Scientist: The target is 5-hydroxyisourate hydrolase, with this sequence: MAFCAVSPATGPWLSGTEDSQADSMSDAGNGSLTTHVLNTVTGLPAAGLVIRLDQLVEPGPQWRELAQRYTDTDGRCQPLLAAGQAKAGTYKLRFETAPYWQGLGHTSFYPYVEVIFTITDPAQKLHVPLLISPYSYTTYRGS

The starting minibinder is: MSELARRMLRIVRSEVKYDPGFSMYIARWIVSKHMPVDDPEFREVLEEARRLIEEMERRRRAAAQ

The two are predicted to dock like this:
Amino acid sequence: MAFCAVSPATGPWLSGTEDSQADSMSDAGNGSLTTHVLNTVTGLPAAGLVIRLDQLVEPGPQWRELAQRYTDTDGRCQPLLAAGQAKAGTYKLRFETAPYWQGLGHTSFYPYVEVIFTITDPAQKLHVPLLISPYSYTTYRGS
Amino acid sequence: MSELARRMLRIVRSEVKYDPGFSMYIARWIVSKHMPVDDPEFREVLEEARRLIEEMERRRRAAAQ
């Protein structure tokens, strides 16, 4: 019950705007950039893994940290950018994968994984998951 | 079914719950990166992935009603 005192607009329930907005509202309306980390050795979520989000300070090369999160037992975290917080630009996700593997008794080939991407339409929800093993990783763009 | 196939389906099920845009294109991509295409269960895993995606789509439509 963290502070998330959201007032869903009551108007949409009464008039013809409920179609597309209901779909957006079903995502809890609080995330424009999300991630999910899955352990491909087990097929289960990777819990307790540190994720950092940076934004490139244009024209570079400096990065500004925007968020630091831990994955929960489902391999998820609070949204890395809240709804309406995204801006066009270049972003970097840093997944601290080696400490995660070390805690499970494995040596990771990668000391960490970084995924760099561009947001061009800040109104579009983005999902950037990471599937990891000690010797490989896979990412893709979801929504 | 084999452990590899079960592992692939756990991954698909976990993502399909979280990502409304999860599609058969993404599912096929993930499975092909982690499971040999000549594995006897390759087609079965993709068919079950389709079922999971369609089921989650139906649940989302019902919840939007």

Colleague: Every structure and binding effect we discuss is computed rather than measured.

Scientist: Say what the binder substitutions R10Y and D19Y do to the interaction with the target.

Colleague: They are predicted to loosen it greatly. Originally, R10 in the binder's first helix hydrogen-bonds to the backbone of target T42, and loop residue D19 to that of target S143. Bulky tyrosines may not reproduce those bonds, but this candidate has no reliable placement to show it. The starting design remains the template, the best so far.

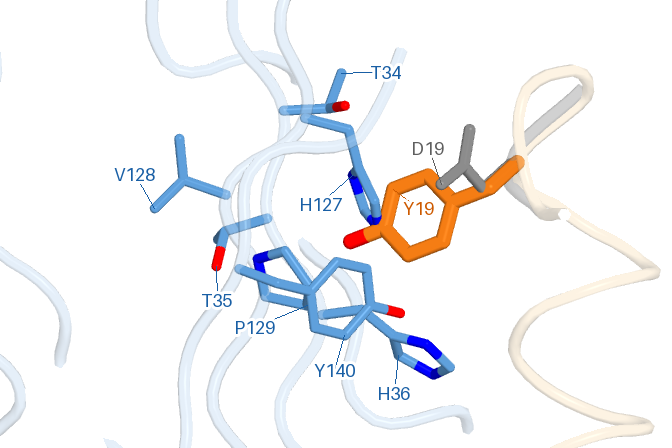
D19Y near target H127 and Y140, with the old side chain gray, the new one orange and target residues blue. Each close-up shows one of several predicted models, with close polar atoms joined by dashes; the text follows the consensus of the predictions, so the two can differ.

Scientist: True or false: with F22M and I30L, the binder no longer binds as well as the template.

Colleague: True, predicted binding is far weaker. Loop residue F22 and second-helix I30 both rest against target Y140, and I30 also meets target L131. The new contacts are uncertain, but both replacements are hydrophobic, so shape may matter at one or both positions.

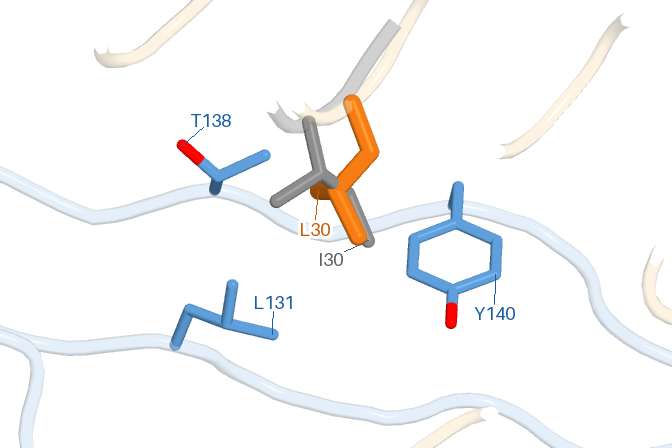
I30L beside target L131, T138 and Y140.

Scientist: What happens to binding in the G21I, H34Y candidate?

Colleague: It likely drops sharply, and the model finds no convincing fit. Binder G21 only grazes target S143, while H34 in the second helix lies against target T40. Isoleucine could restrict the glycine's loop, or tyrosine could crowd T40.

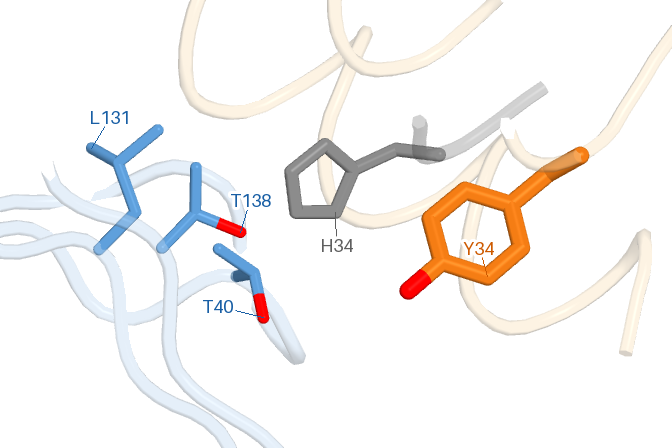
H34Y near target T40, L131 and T138.

Scientist: If we make K17D and I30R, do we lose affinity?

Colleague: Yes, predicted affinity falls steeply, with no dependable bound structure. First-helix K17 hardly reaches target R76, whereas I30 sits against target L131 and Y140. Putting a charge in that hydrophobic patch is a plausible cause, though the substitutions aren't separated.

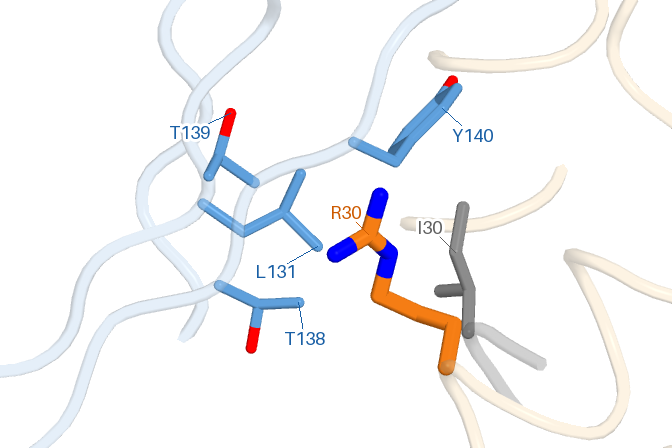
I30R beside target L131 and Y140.

Scientist: How does I26M stack up against the template on binding?

Colleague: Behind it, in the prediction. This second-helix position still touches target Y140, but the binder shifts. Its Y18 gains a hydrogen bond to target D74 and leaves target T34, while its E15 loses a bond to target H127 and contact with target P129. Flexible methionine may seat the helices differently.

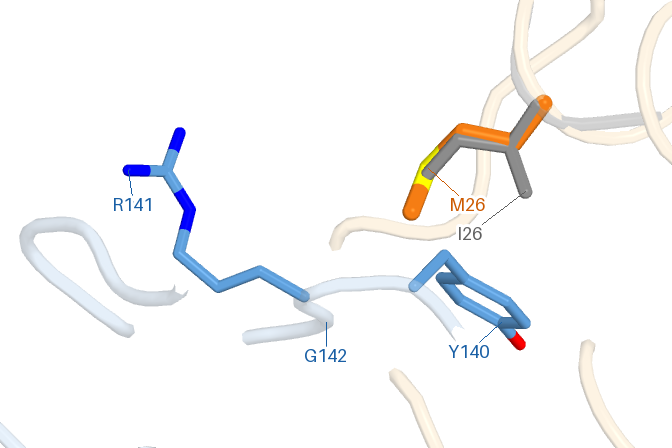
I26M near target Y140, R141 and G142.

Scientist: Tell me what R10F and S14T do to the interaction.

Colleague: They loosen it badly in the model, leaving the binder's position unresolved. Phenylalanine cannot make arginine's side-chain hydrogen bonds, so the link to target T42 is at risk. First-helix S14 bonds to target H36 and touches L38; threonine keeps a hydroxyl, but its branching suits helices less well.

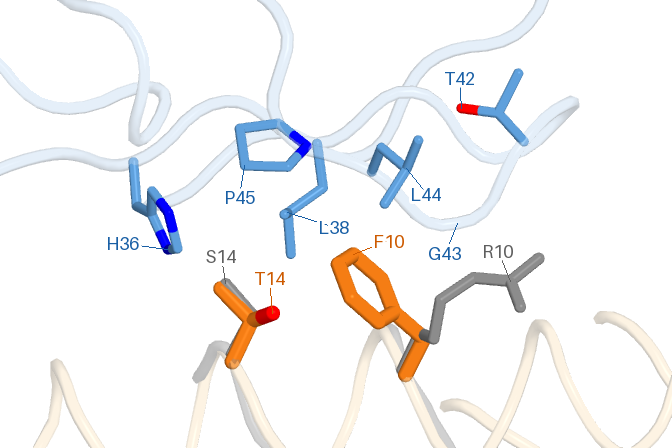
R10F and S14T with target H36, L38 and T42.

Scientist: True or false: Y18D, G21H and A64H leave binding weaker than the template's.

Colleague: True, it is predicted to be much weaker, with no trustworthy placement. First-helix Y18 lies against target T34, R76 and H127, a surface that little aspartate probably cannot cover. G21H may also strain the loop, while A64 in the third helix has no lasting target contact.

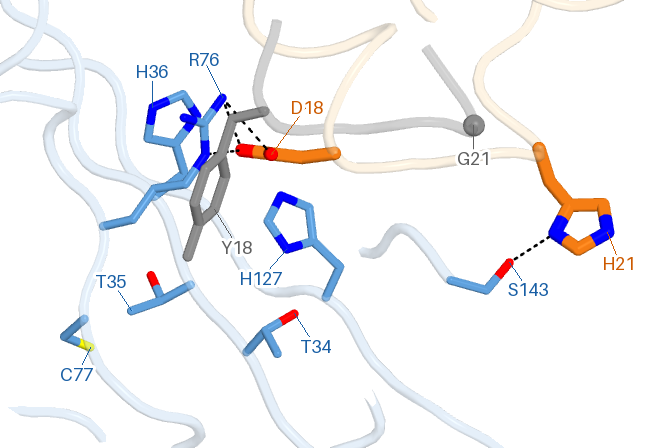
Y18D and G21H with target T34, R76, H127 and S143.

Scientist: What happens to binding with R10A, I11P and E15D?

Colleague: It is expected to plunge, and the new contacts are unknown. All three sit in the first helix. Alanine removes R10's bonding group, and proline may kink the helix where I11 meets target T40, G43 and L131. Aspartate may be too short for E15's hydrogen bonds to target H36, H127 and Y140.

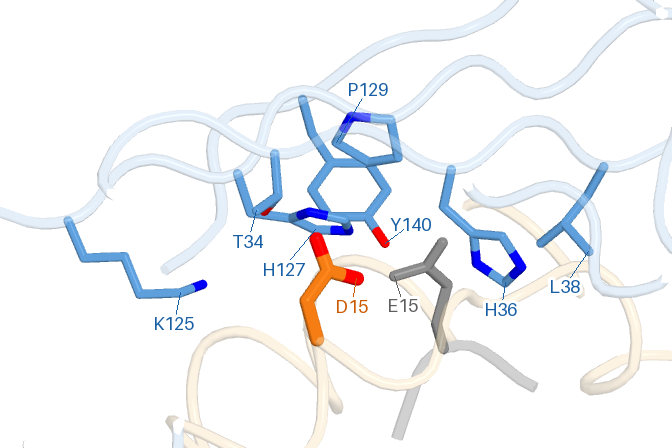
E15D among target H36, H127 and Y140.

Scientist: If we make L9T, S14Q and H34F, do we lose affinity?

Colleague: Yes, computed affinity falls. First-helix position 9 has no steady contact either way, and F34 still meets target T40. Q14 gives up serine's bond to target H36, keeps L38 and reaches P45, while binder Y18 leaves target T34 and H127. No single substitution can be blamed.

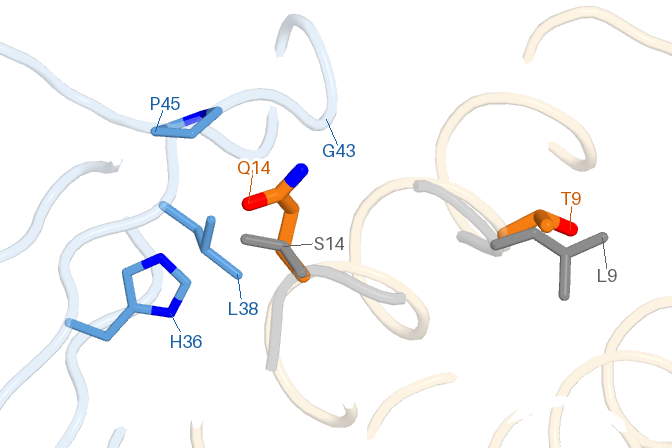
S14Q and L9T, with target H36, L38 and P45.

Scientist: How does the candidate with I11V, I26L and A64L compare with the template?

Colleague: Far behind on predicted binding, without a credible docked arrangement. Valine shortens the side chain facing target T40 and L131, and L26 reshapes the one facing target Y140. Even conservative substitutions may spoil a close fit, though an indirect effect of A64L is possible.

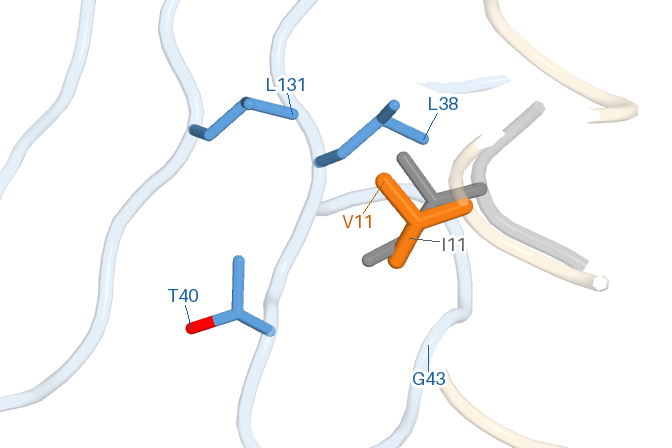
I11V beside target T40, G43 and L131.

Scientist: Say what E15K, Y18E and P20Y do to the interaction.

Colleague: They loosen the modelled interaction severely. E15K reverses a charge beside target H36 and H127, Y18E removes the ring against target R76, and P20Y replaces a loop proline that just brushes target S143. Any could contribute, since the binder can't be placed with confidence.

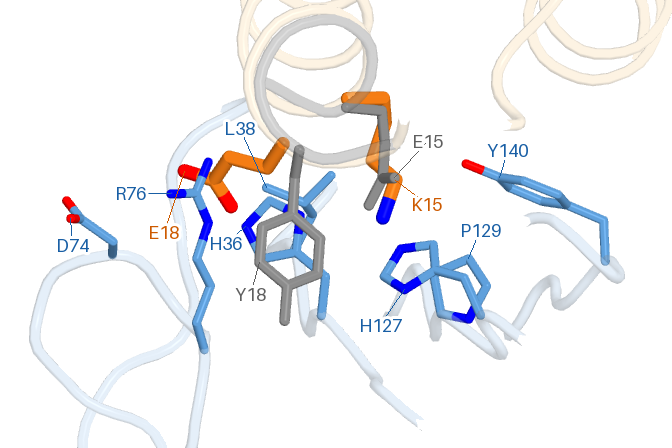
E15K and Y18E with target H36, R76, H127 and Y140.

Scientist: True or false: with S14Q and P20A, the binder no longer matches the template.

Colleague: False; it is predicted to bind better and becomes the template. Q14 again trades the bond to target H36 for contact with P45, and binder Y18 again leaves target T34 and H127. A20 still only skims target S143, but neighboring D19 gains a hydrogen bond to target Y140. Removing proline may let the loop adjust, though either substitution could be responsible.

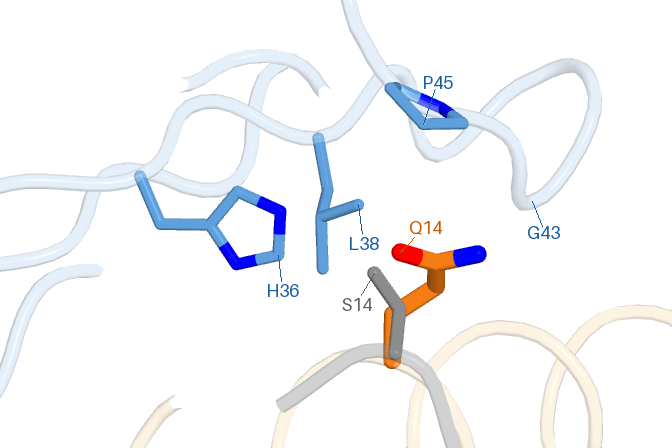
S14Q beside target H36, L38 and P45.

Scientist: What happens to binding with D38G?

Colleague: It likely stays put, according to the model. This binder loop position has no persistent target contact before or after. Binder D19 loses its bond to target Y140, suggesting that bond isn't essential. The template keeps D38.

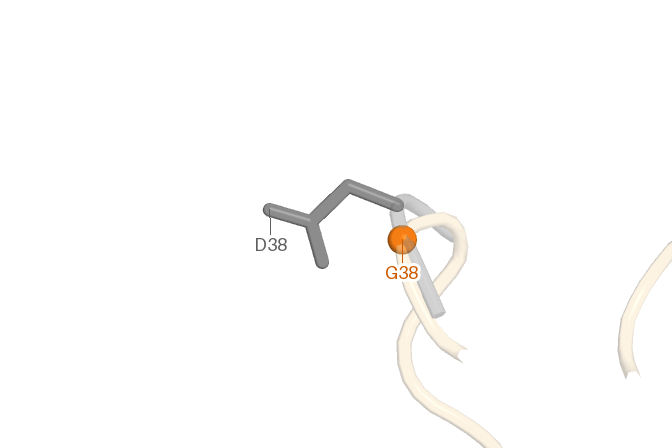
D38G, with no target residue close enough to draw.

Scientist: If we make R7L and Y18F, do we lose affinity?

Colleague: Yes, predicted affinity falls. First-helix R7 lies along target T40, V41 and T42 and bonds to V41's backbone; leucine touches only T42. F18 keeps tyrosine's contacts with target H36 and R76 and adds D74. The losses at position 7 look the likelier cause, but other contacts change too, including binder W29 leaving target Y140.

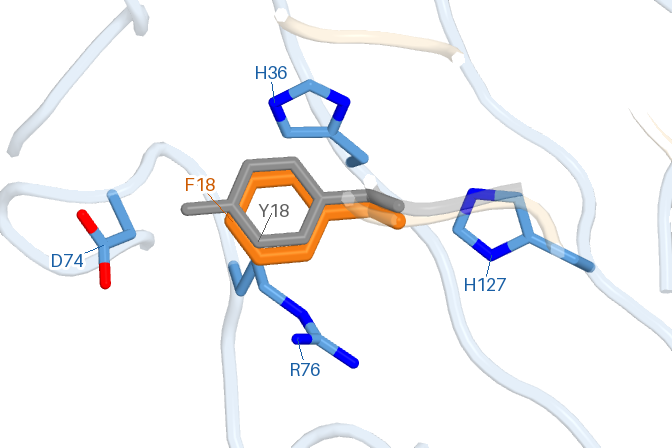
Y18F among target H36, D74 and R76.

Scientist: How does Q14L stack up against the template?

Colleague: Ahead on predicted binding, so it is carried forward. Leucine keeps target L38 and P45 and adds L44, a nonpolar patch that plausibly favors a hydrophobic partner. Binder Y18 also gains a bond to the backbone of target D74, while binder W29 leaves target Y140.

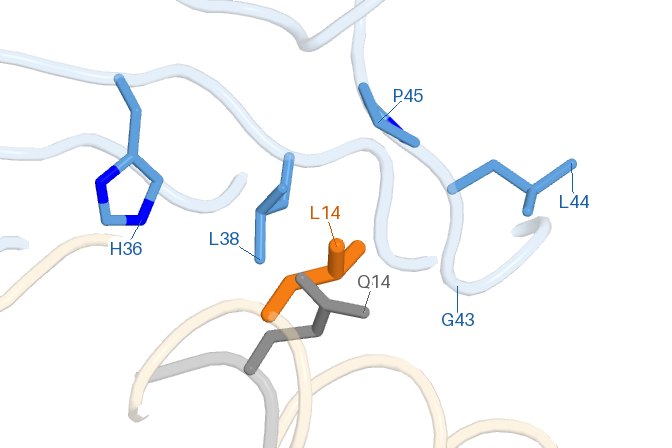
Q14L beside target L38, L44 and P45.

Scientist: Say what R10P does to the interaction.

Colleague: It is predicted to loosen it, so R10 stays. Proline touches target G43 but loses arginine's bond to the T42 backbone, and binder R7 also loses its packing against T42. Lacking an amide hydrogen, proline may disturb the helix as well.

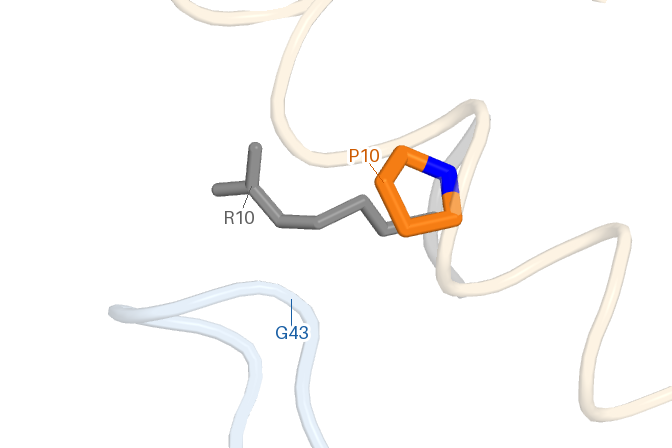
R10P beside target G43.

Scientist: True or false: with I11V, L14Q and E47R, binding falls short of the template's.

Colleague: True, far short in the prediction. The binder shifts, V11 swaps target T40 for L131, and Q14 swaps target L44 for H36. Binder E15 loses packing against target Y140, and Y18 its bond to target D74. Third-helix position 47 stays off the interface. Reversing the favorable Q14L may explain part of the drop.

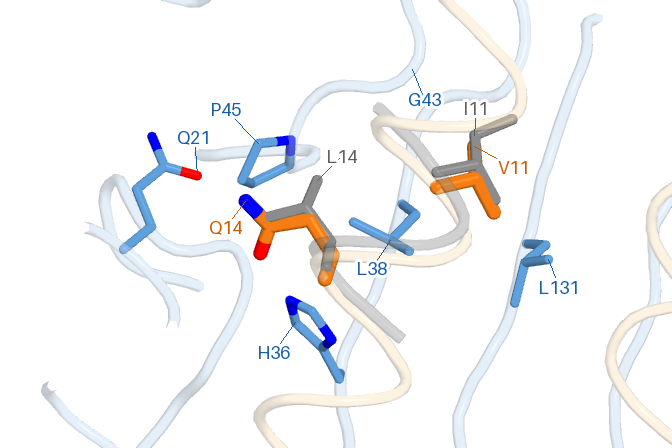
L14Q and I11V with target H36, L38, P45 and L131.

Scientist: What happens to binding with L9T, L14Q and E15L?

Colleague: It is predicted to go up, and this candidate becomes the template. L15 gives up glutamate's bonds to target H36 and Y140 and nestles against L38, P129 and L131. Q14 leaves target L44 but now bonds to H36, while T9 has no steady contact. Binder Y18 bonds to target D74's side chain instead of its backbone, and binder W29 regains target Y140. Perhaps leucine fills a hydrophobic site while glutamine takes over the histidine, though no substitution is isolated.

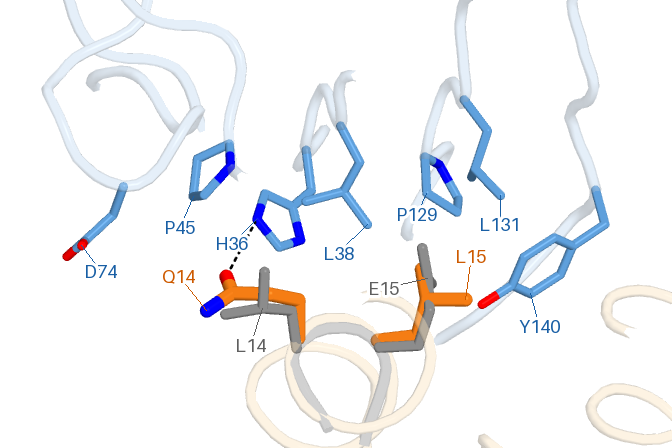
E15L and L14Q with target H36, L38, P129 and L131.

Scientist: Which design is best overall?

Colleague: That one, carrying L9T, S14Q, E15L and P20A. It is predicted to bind far better than the start, with a confidently modelled interface: MSELARRMTRIVRQLVKYDAGFSMYIARWIVSKHMPVDDPEFREVLEEARRLIEEMERRRRAAAQ

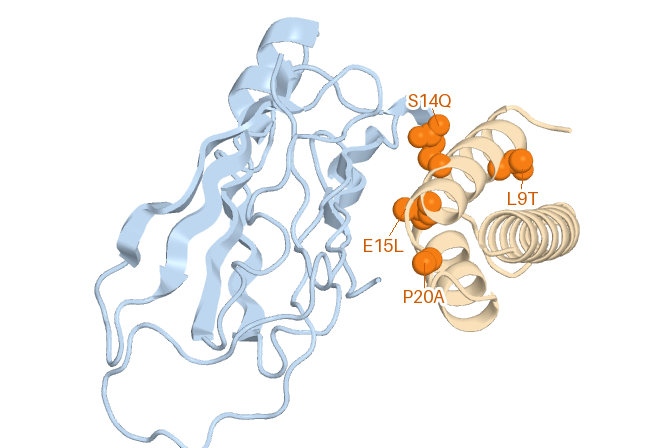
The final complex, with the target pale blue, the binder pale orange and side chains that differ from the start as orange spheres.

Scientist: What does this target want from a binder?

Colleague: The predictions favor a first helix with arginines at 7 and 10 bonding to the backbone of target V41 and T42, isoleucine at 11 against target T40 and G43, and tyrosine at 18 reaching target D74 and R76. Positions 14 and 15 seem best chosen together, with one polar residue for target H36 and one leucine for the hydrophobic surface around L38. The best design pairs Q14 with L15.

Beyond that helix, the favored design keeps D19 and G21 bonding to target S143, with alanine between them. Its hydrophobic F22, I26, W29 and I30 gather around target Y140, and its H34 meets target T40.

The predictions argue against proline at 10 and methionine at 26. They also suggest avoiding a smaller side chain at 11, an acid at 18, bulk at 21 or a charge at 30, although those warnings rest on candidates with several substitutions at once.